User: The target is small nuclear ribonucleoprotein Sm D2: MAQAPNPTVDELEKKEEDEYRTGPLSVLTQSVKTNGQVLINCRNNHKLLARVKAFDRHCNMILENVKEMWTEIPKTGKGQKASRPVNKDRFVSKMFLRGDSVIMVLRNPK

The starting nanobody, numbered sequentially along its chain: DVQLQASGGGSVQAGGSLRLSCVASQNVVSKMIMGWYRQVPGSQRERVALIHDDVTDYAGSVEGRFTISRDNAKNSIYLQMNNLKPEDSAVYYCRASGLLDYWGQGTQVTVSS

Computed backbone of the complex, before any changes:
Amino acid sequence: MAQAPNPTVDELEKKEEDEYRTGPLSVLTQSVKTNGQVLINCRNNHKLLARVKAFDRHCNMILENVKEMWTEIPKTGKGQKASRPVNKDRFVSKMFLRGDSVIMVLRNPK
Amino acid sequence: DVQLQASGGGSVQAGGSLRLSCVASQNVVSKMIMGWYRQVPGSQRERVALIHDDVTDYAGSVEGRFTISRDNAKNSIYLQMNNLKPEDSAVYYCRASGLLDYWGQGTQVTVSS
């Protein structure tokens, strides 16, 4: 990984302001600003409904009040037809979400 | 100008402990996702541990042995490394990450069997 020169504090503040307004991270920025929920689709086919406390350019996130949701198909024996899907969820008060697990982030449609 | 200065590396026998420190020249530790990465020559840097506020994330190979922590008043993060193994030998870098990334110069850790 090539190392670029570190920016100054003033450059950091200006860059953050620009990203809040115009950059590709506007959904996450808006969630932090408004304390609003986002829906996150993850690569493990789990969905997270949560508030974003903090994030970075790699989509690493600190999430609060997380409802994690997923679907399981219970195993059946010996080539029988698959069981009906079962929806699962759990609550996590705070978590670190790695950006490499994120497929898509949506503002809560409410 | 954000500067990250890592220190605390050195040589230790397997099973030993070291504590790394990283101090930032600006008030970034409370605001950014902070972390430690490590690199062996010829390989990419690998994540060791990340922290923001009281939420942490560890690589599986170090979980239970390493502890990341922060001190916002000193604008610093730390890595307590216990039960060190030869495969932990690397240059350890601190990083501050937000809309931009900042890296320190690194500190060498060498673990001998």
């Amino acid at each position: 990984m090539a190392q670029a020169p570190n920016p100054t504090v003033d450059e950091l503040e200006k860059k953050e302001e620009d990203e809040y307004r115009t950059g590709p991270l506007s959904v996450l920025t808006q969630s932090v600003k408004t304390n609003g929920q986002v829906l996150i689709n993850c690569r493990n086919n789990h969905k997270l409904l949560a508030r974003v406390k903090a994030f970075d350019r790699h989509c690493n996130m600190i999430l609060e009040n997380v409802k994690e949701m997923w679907t399981e198909i219970p195993k059946t024996g010996k080539g029988q037809k698959a069981s009906r899907p079962v929806n699962k969820d759990r609550f996590v008060s705070k978590m670190f979400l790695r950006g490499d697990s994120v497929i898509m982030v949506l503002r809560n449609p409410k | 100008d954000v500067q990250l200065q890592a220190s605390g590396g050195g040589s230790v026998q397997a099973g030993g402990s070291l504590r790394l420190s990283c101090v930032a020249s600006q008030n970034v530790v409370s605001k950014m996702i902070m972390g430690w990465y490590r690199q062996v020559p010829g390989s990419q840097r690998e994540r060791v541990a990340l922290i923001h506020d009281d939420v942490t994330d560890y690589a599986g190979s170090v979980e239970g042995r390493f502890t990341i922590s922060r001190d916002n008043a000193k604008n610093s993060i730390y890595l307590q490394m216990n039960n060190l193994k030869p495969e932990d030998s690397a240059v350890y870098y601190c990083r501050a990450s937000g809309l931009l990334d900042y890296w320190g110069q690194g500190t060498q850790v060498t673990v001998s069997s």

Model: All structures and binding changes here are computed by a model that assesses predicted interfaces; none are measured.

User: The first trial is L50W+T56S, in the binder's CDR2. Leu50 rests on target Phe96, which Thr56 only grazes. What happens?

Model: Predicted affinity is much lower, and no reliable pose emerges. Tryptophan may be too bulky beside Phe96, though losing threonine's methyl could also matter. The starting design remains the template.

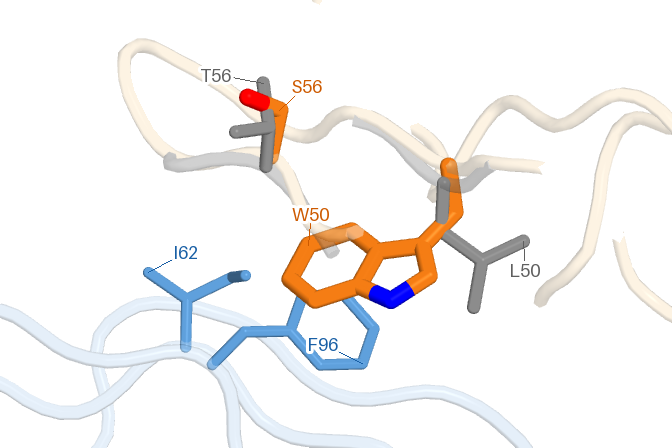
L50W+T56S overlaid on the template's pose near Ile62 and Phe96, with old side chains gray, new ones orange and target residues blue. Here and below, any dashes link polar atoms that lie close in one sampled model; the text counts only contacts that most of the models share.

User: Next is I33D+Y102W. In CDR1, Ile33 touches target Phe55, Asp56, Asn60 and Phe96; in CDR3, Tyr102 touches target Asn6, Pro7 and Leu12.

Model: The pair is predicted to impair binding severely, leaving the pose uncertain. One plausible cause is a negative charge placed among the target's aromatic rings and beside its Asp56.

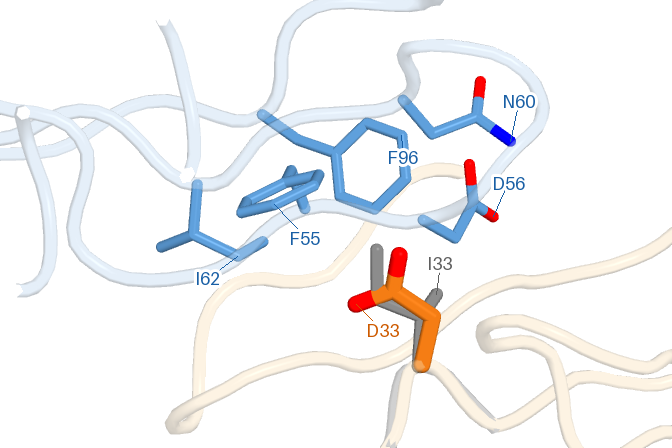
I33D overlaid on the template's pose, with target Phe55, Asp56, Asn60 and Phe96.

User: What about H52Y+L100S? His52 in CDR2 meets target Ala54 and Ile62, and Leu100 in CDR3 meets target Pro7, Leu12 and Lys15.

Model: Predicted affinity is about the same, so the template stays. Tyr52 keeps histidine's contacts and adds target Lys53, while Ser100 merely brushes target Arg57. A gain and a loss may cancel.

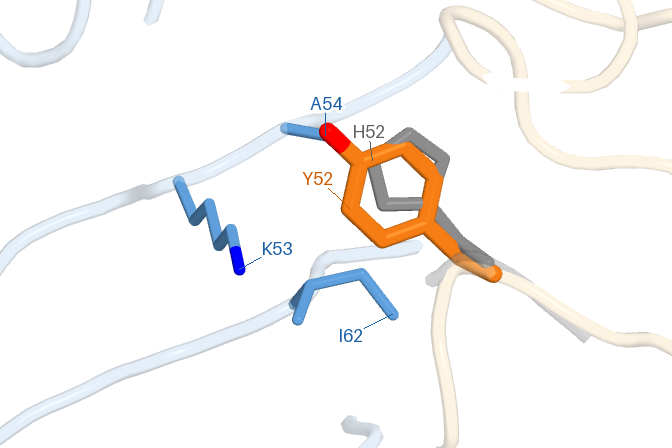
H52Y with target Lys53, Ala54 and Ile62.

User: And L50I+D54E? Leu50 lies against target Phe96; Asp54, also in CDR2, has no consistent partner.

Model: Predicted binding hardly changes, and neither replacement is kept. Ile50 still touches Phe96, and Glu54 forms a salt bridge with target Lys94. Binder Ile33 shifts from target Asp56 and Phe96 to Ile62, perhaps offsetting that gain.

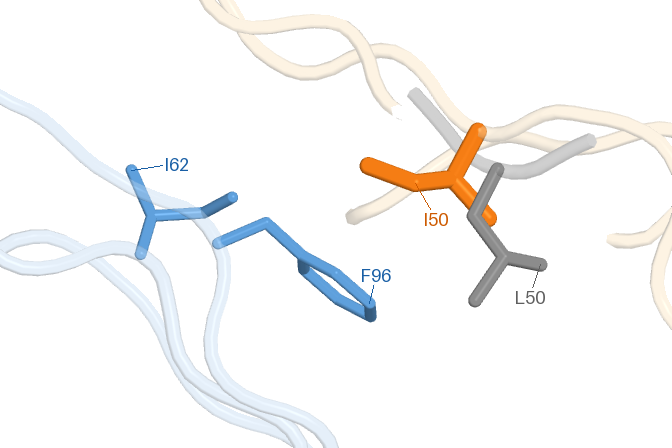
L50I with target Ile62 and Phe96.

User: In V55A+L99R, CDR2's Val55 starts out against target Ile62, Lys94, Met95 and Phe96, and CDR3's Leu99 against target Lys15, Glu16 and Glu19.

Model: The template stays, with predicted affinity essentially level. Ala55 retains only Phe96, while Arg99 touches target Tyr20 and pairs with Glu16. The salt bridge may compensate for the lost packing.

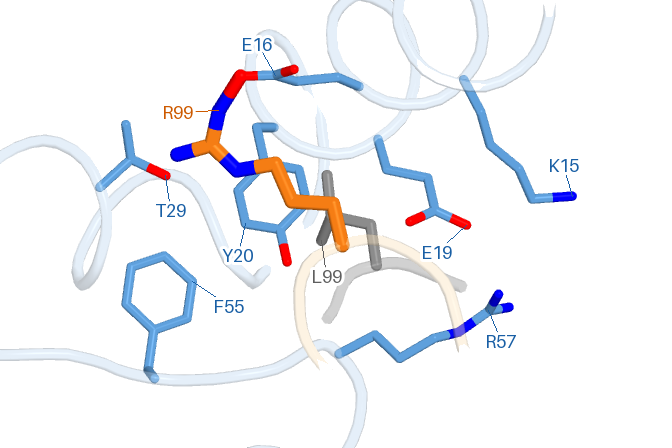
L99R with target Lys15, Glu16, Glu19 and Tyr20.

User: How does M32S+D54S fare? Neither Met32 in CDR1 nor Asp54 holds a lasting target contact.

Model: Predicted affinity is far lower, with no dependable pose. The contacts don't explain this; either residue might support the shape of its loop.

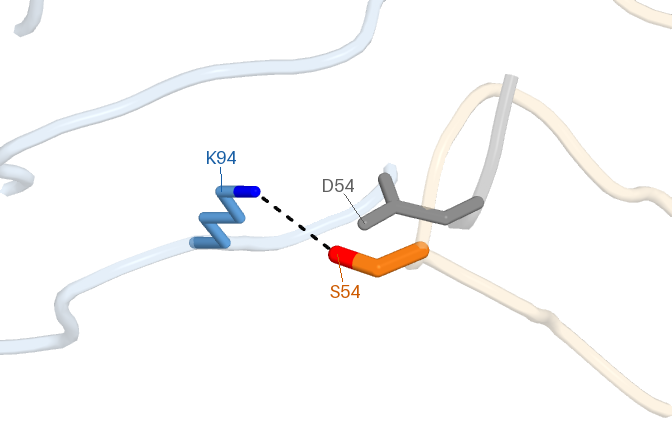
D54S with target Lys94.

User: Now D57E+S97D. Asp57 in CDR2 touches target Phe96 and Arg98, and Ser97 in CDR3 hydrogen-bonds to target Asp56.

Model: These replacements are predicted to impair binding greatly, and the binder cannot be placed with confidence. Asp97 would set one carboxylate against another where a hydroxyl suited Asp56, a likely but unisolated cause.

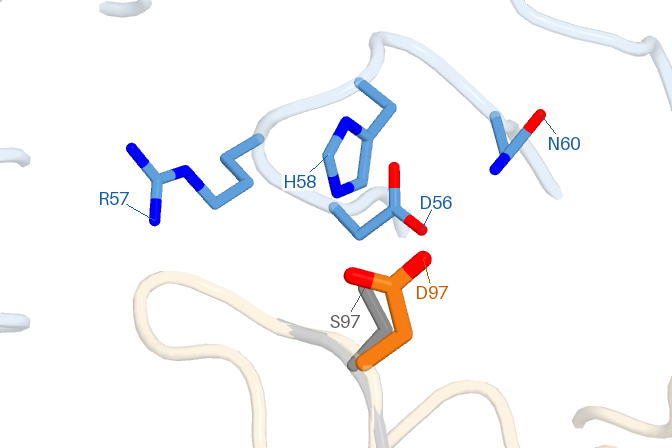
S97D overlaid on the template's pose, with target Asp56, Arg57 and His58.

User: What of T56R+D101N? Thr56 skims target Phe96, and CDR3's Asp101 hydrogen-bonds to target His58.

Model: No convincing pose results, and predicted affinity is much lower. Neutral asparagine may partner His58 less well, or the long arginine may disturb CDR2.

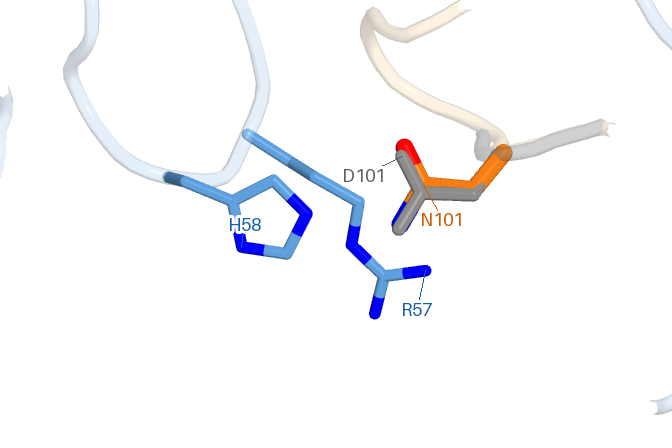
D101N overlaid on the template's pose, with target Arg57 and His58.

User: Next comes L50I+L100R. Leu50 contacts target Phe96, and Leu100 contacts target Pro7, Leu12 and Lys15.

Model: Predicted affinity is higher, and this becomes the template. Ile50 stays on Phe96, while Arg100 forms a salt bridge with target Glu16 and binder Leu99 gains target Glu17. A positive charge plausibly suits this acidic helix. L50I appeared earlier in a neutral pair, which points toward the arginine without isolating it.

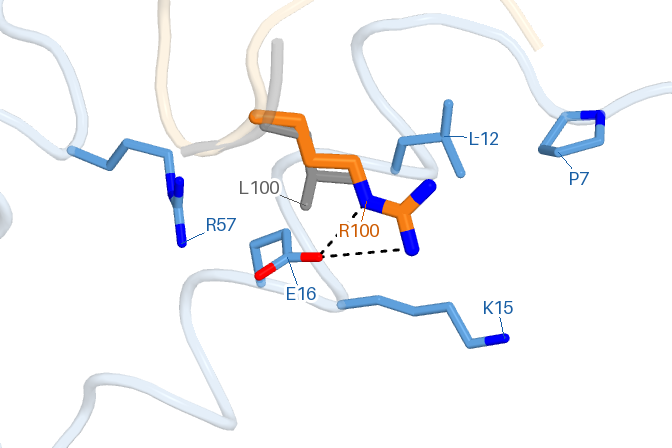
L100R with target Pro7, Leu12, Lys15 and Glu16.

User: And H52Y+L99F? His52 now touches target Lys53, Ala54 and Ile62, and Leu99 touches target Glu16, Glu17, Tyr20 and Phe55.

Model: The pair is predicted to improve binding, and both enter the template. Tyr52 keeps the same partners. Phe99 adds target Leu25, and its backbone hydrogen-bonds to target Glu13 and Arg57; binder Tyr102 also bonds to Glu13. The phenyl ring may better fill the space between the target's helices and Phe55, though Tyr52 could contribute too.

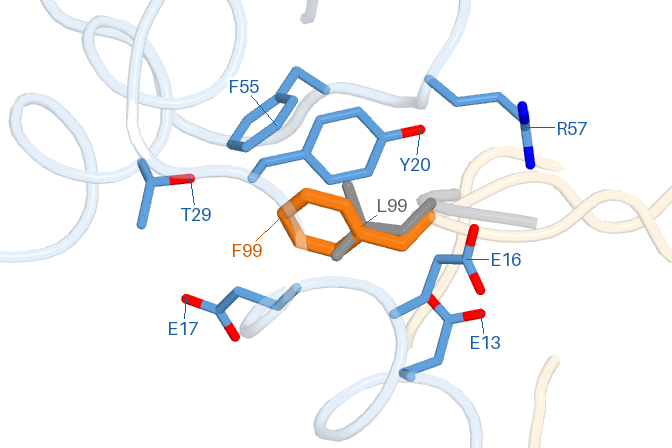
L99F with target Glu13, Glu16, Glu17, Tyr20 and Phe55.

User: What does D54F+G98N do? Asp54 now has a salt bridge with target Lys94, and CDR3's Gly98 shares a backbone hydrogen bond with target Arg57.

Model: Predicted affinity is lower, and the binder adopts a different pose. Phe54 lands on target Lys47, Met69, Trp70 and Thr71, while Asn98 grazes target Leu106 and Arg107. Losing the salt bridge or glycine's backbone freedom may disfavor the original site.

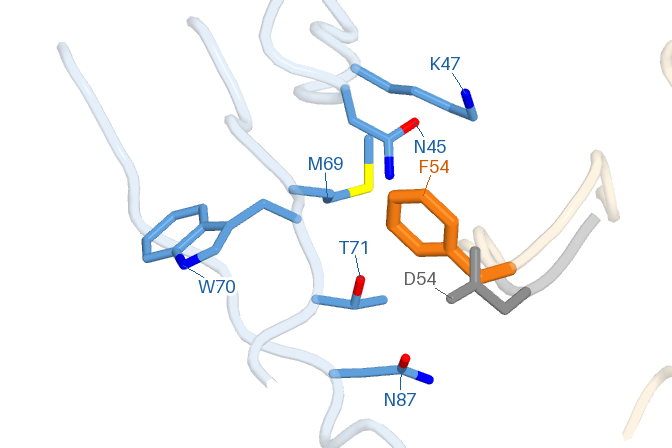
D54F with target Lys47, Met69, Trp70 and Thr71, the old binder overlaid on the new pose.

User: Then D57G+Y102F. Asp57 touches target Phe96; Tyr102 now rests on target Val9 and hydrogen-bonds to Glu13.

Model: A large drop in affinity is predicted, without a trustworthy pose. Phenylalanine lacks the hydroxyl that probably bonds to Glu13, and glycine may loosen CDR2.

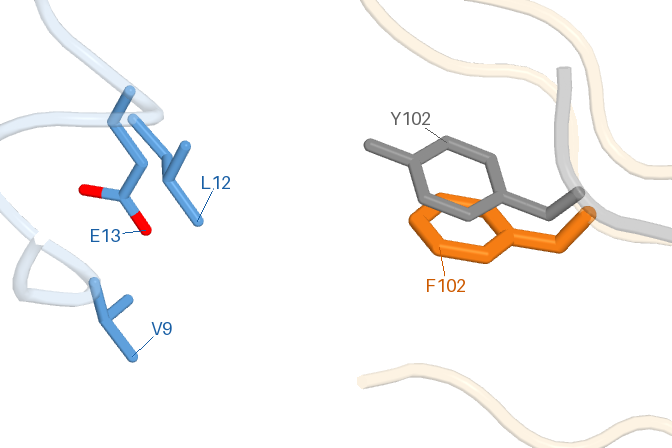
Y102F with target Val9, Leu12 and Glu13.

User: How about F99G+R100S? Phe99 sits among target Glu16, Glu17, Tyr20, Leu25 and Phe55. Arg100 lies along target Leu12 and Glu16, and both backbones bond to target Glu13.

Model: Predicted affinity is far lower. Gly99 keeps only a backbone bond to target Arg57, and Ser100 scarcely reaches Glu16 and Arg57. Binder Val2 and Gln26 also lose contacts near the target's N-terminus. Removing both large side chains probably costs CDR3 much of its hold on the helix.

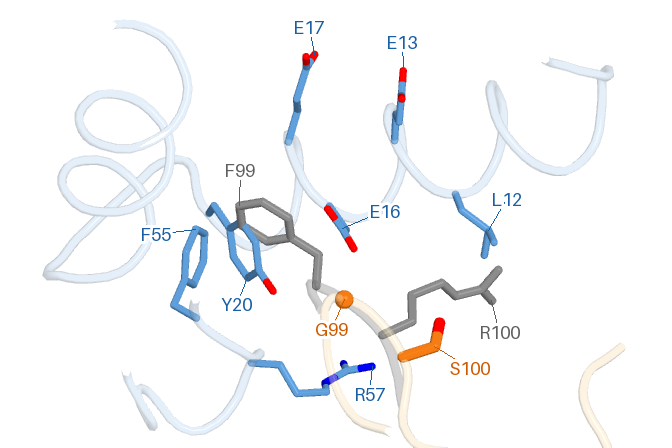
F99G+R100S with target Leu12, Glu13, Glu16, Tyr20 and Phe55.

User: Next is D57F+Y102W, again replacing Asp57 at target Phe96 and Tyr102 at target Val9 and Glu13.

Model: This is predicted to impair binding. Phe57 spreads over target Ile62, Lys94, Met95 and Phe96, but binder Val55 loses Ile62. Trp102 touches target Leu12 without bonding to Glu13, and binder Arg95 and Arg100 lose hydrogen bonds too. The added packing apparently fails to repay these losses.

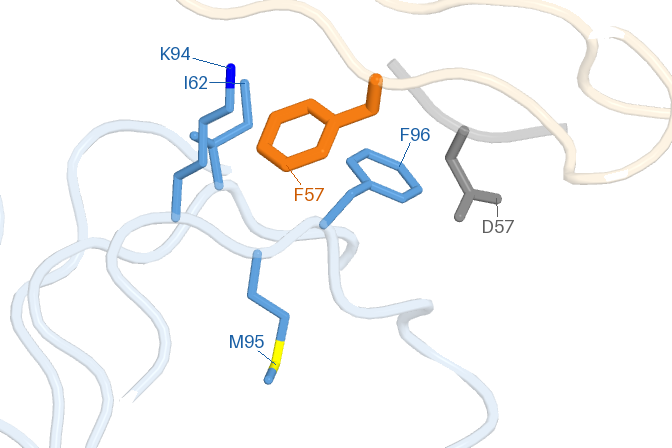
D57F with target Ile62, Lys94, Met95 and Phe96.

User: What about R95Q+S97P in CDR3? Arg95 hydrogen-bonds to target His58, and Ser97 to target Asp56.

Model: Predicted affinity is much lower, and the pose is unresolved. Glutamine removes a positive charge near Asp56, while proline removes the hydroxyl and constrains the loop; either could be responsible.

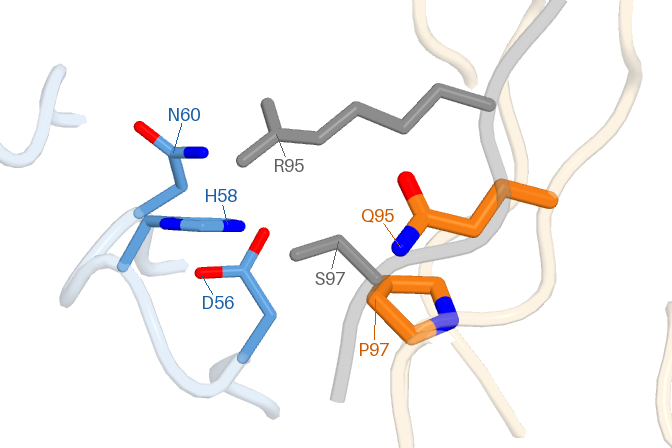
R95Q+S97P with target Asp56, His58 and Asn60.

User: And G98D+F99G? Gly98 bonds to the backbone of target Arg57, and Phe99 nestles against target Glu16, Glu17, Tyr20, Leu25 and Phe55.

Model: Together they are predicted to impair binding heavily, giving no reliable pose. The ring's packing disappears, and aspartate may fit poorly in a tight turn near the target's acidic residues.

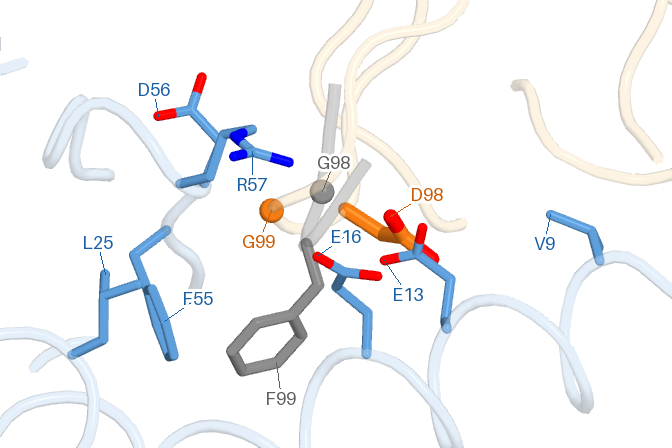
G98D+F99G overlaid on the template's pose, with target Glu13, Glu16, Phe55 and Arg57.

User: In R95W+D101K, both original residues hydrogen-bond to target His58. What follows?

Model: Predicted affinity is far lower, and the placement is uncertain. A bulky ring and a reversed charge probably disrupt the polar network around His58.

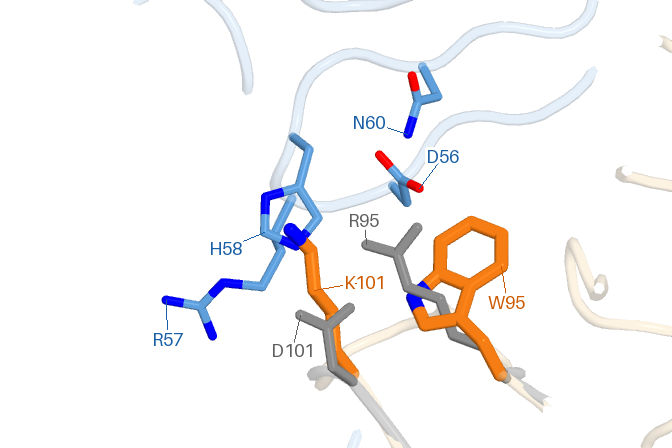
R95W+D101K overlaid on the template's pose, with target Asp56, Arg57 and His58.

User: Now S97V+Y102L. Ser97 bonds to target Asp56, while Tyr102 touches target Val9 and bonds to Glu13.

Model: A severe loss of affinity is predicted, with no credible pose. Both replacements remove a hydroxyl, which may leave target carboxylates facing side chains unable to hydrogen-bond.

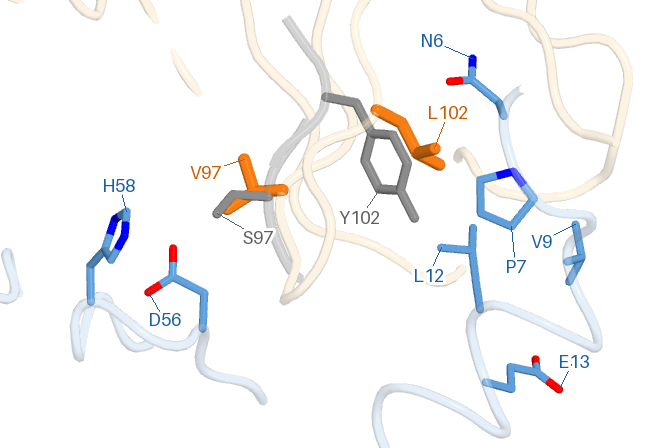
S97V+Y102L with target Val9, Leu12, Glu13 and Asp56.

User: How does K31R+I50M fare? CDR1's Lys31 forms a salt bridge with target Asp10, and Ile50 touches target Phe96.

Model: Predicted affinity is higher, and both join the template. Arg31 keeps the salt bridge, and Met50 reaches target Asn60 as well as Phe96. Binder Ile33 regains target Asp56 and Phe96 while leaving Ile62, and Phe99 loses its bond to target Arg57. Flexible methionine may let this patch settle more snugly, although arginine's share cannot be separated.

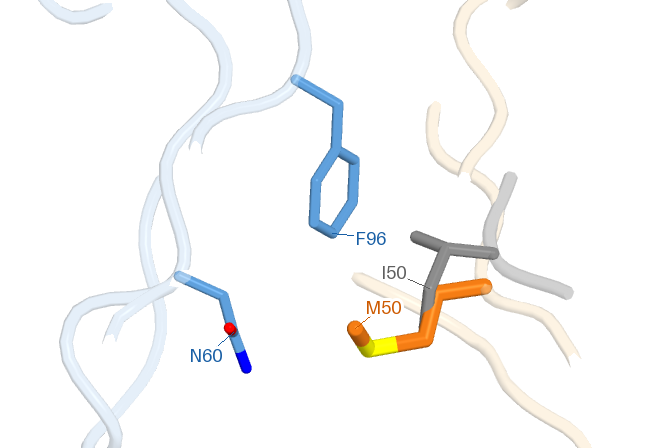
I50M with target Asn60 and Phe96.

User: Which design is best overall?

Model: The one carrying K31R+L50M+H52Y+L99F+L100R, with a confidently modelled interface and much higher predicted affinity than the start: DVQLQASGGGSVQAGGSLRLSCVASQNVVSRMIMGWYRQVPGSQRERVAMIYDDVTDYAGSVEGRFTISRDNAKNSIYLQMNNLKPEDSAVYYCRASGFRDYWGQGTQVTVSS

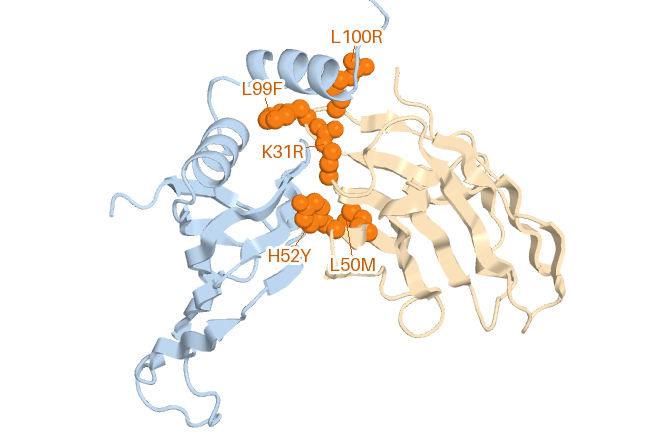
The final complex, target pale blue and binder pale orange, with side chains that differ from the start as orange spheres.

User: What does this target want from a binder?

Model: The predictions favor covering both its acidic N-terminal helix and its strands, though paired replacements leave individual contributions uncertain.

At the helix, they favor positive side chains, with binder Arg31 facing target Asp10 and Arg100 beside target Glu16. Binder Tyr102 offers a hydrogen bond to target Glu13, and Phe99 supplies a large hydrophobic group against target Tyr20, Leu25 and Phe55.

On the strands, they favor medium-sized hydrophobic residues around target Phe96, namely binder Ile33, Met50 and Val55. Binder Tyr52 covers target Ala54 and Ile62, and Asp53 and Asp54 pair with target Lys94.

Between these patches, they favor keeping the polar network: binder Arg95 and Ser97 at target Asp56, Gly98 against the backbone of target Arg57, and Asp101 at target His58.

The predictions argue against acidic residues at binder positions 33, 97 and 98, tryptophan at 50, glycine at 99, and replacing Tyr102 or the polar network. Even binder Met32 and Thr56, with little initial contact, merit caution, since every pair that changes either has much lower predicted affinity.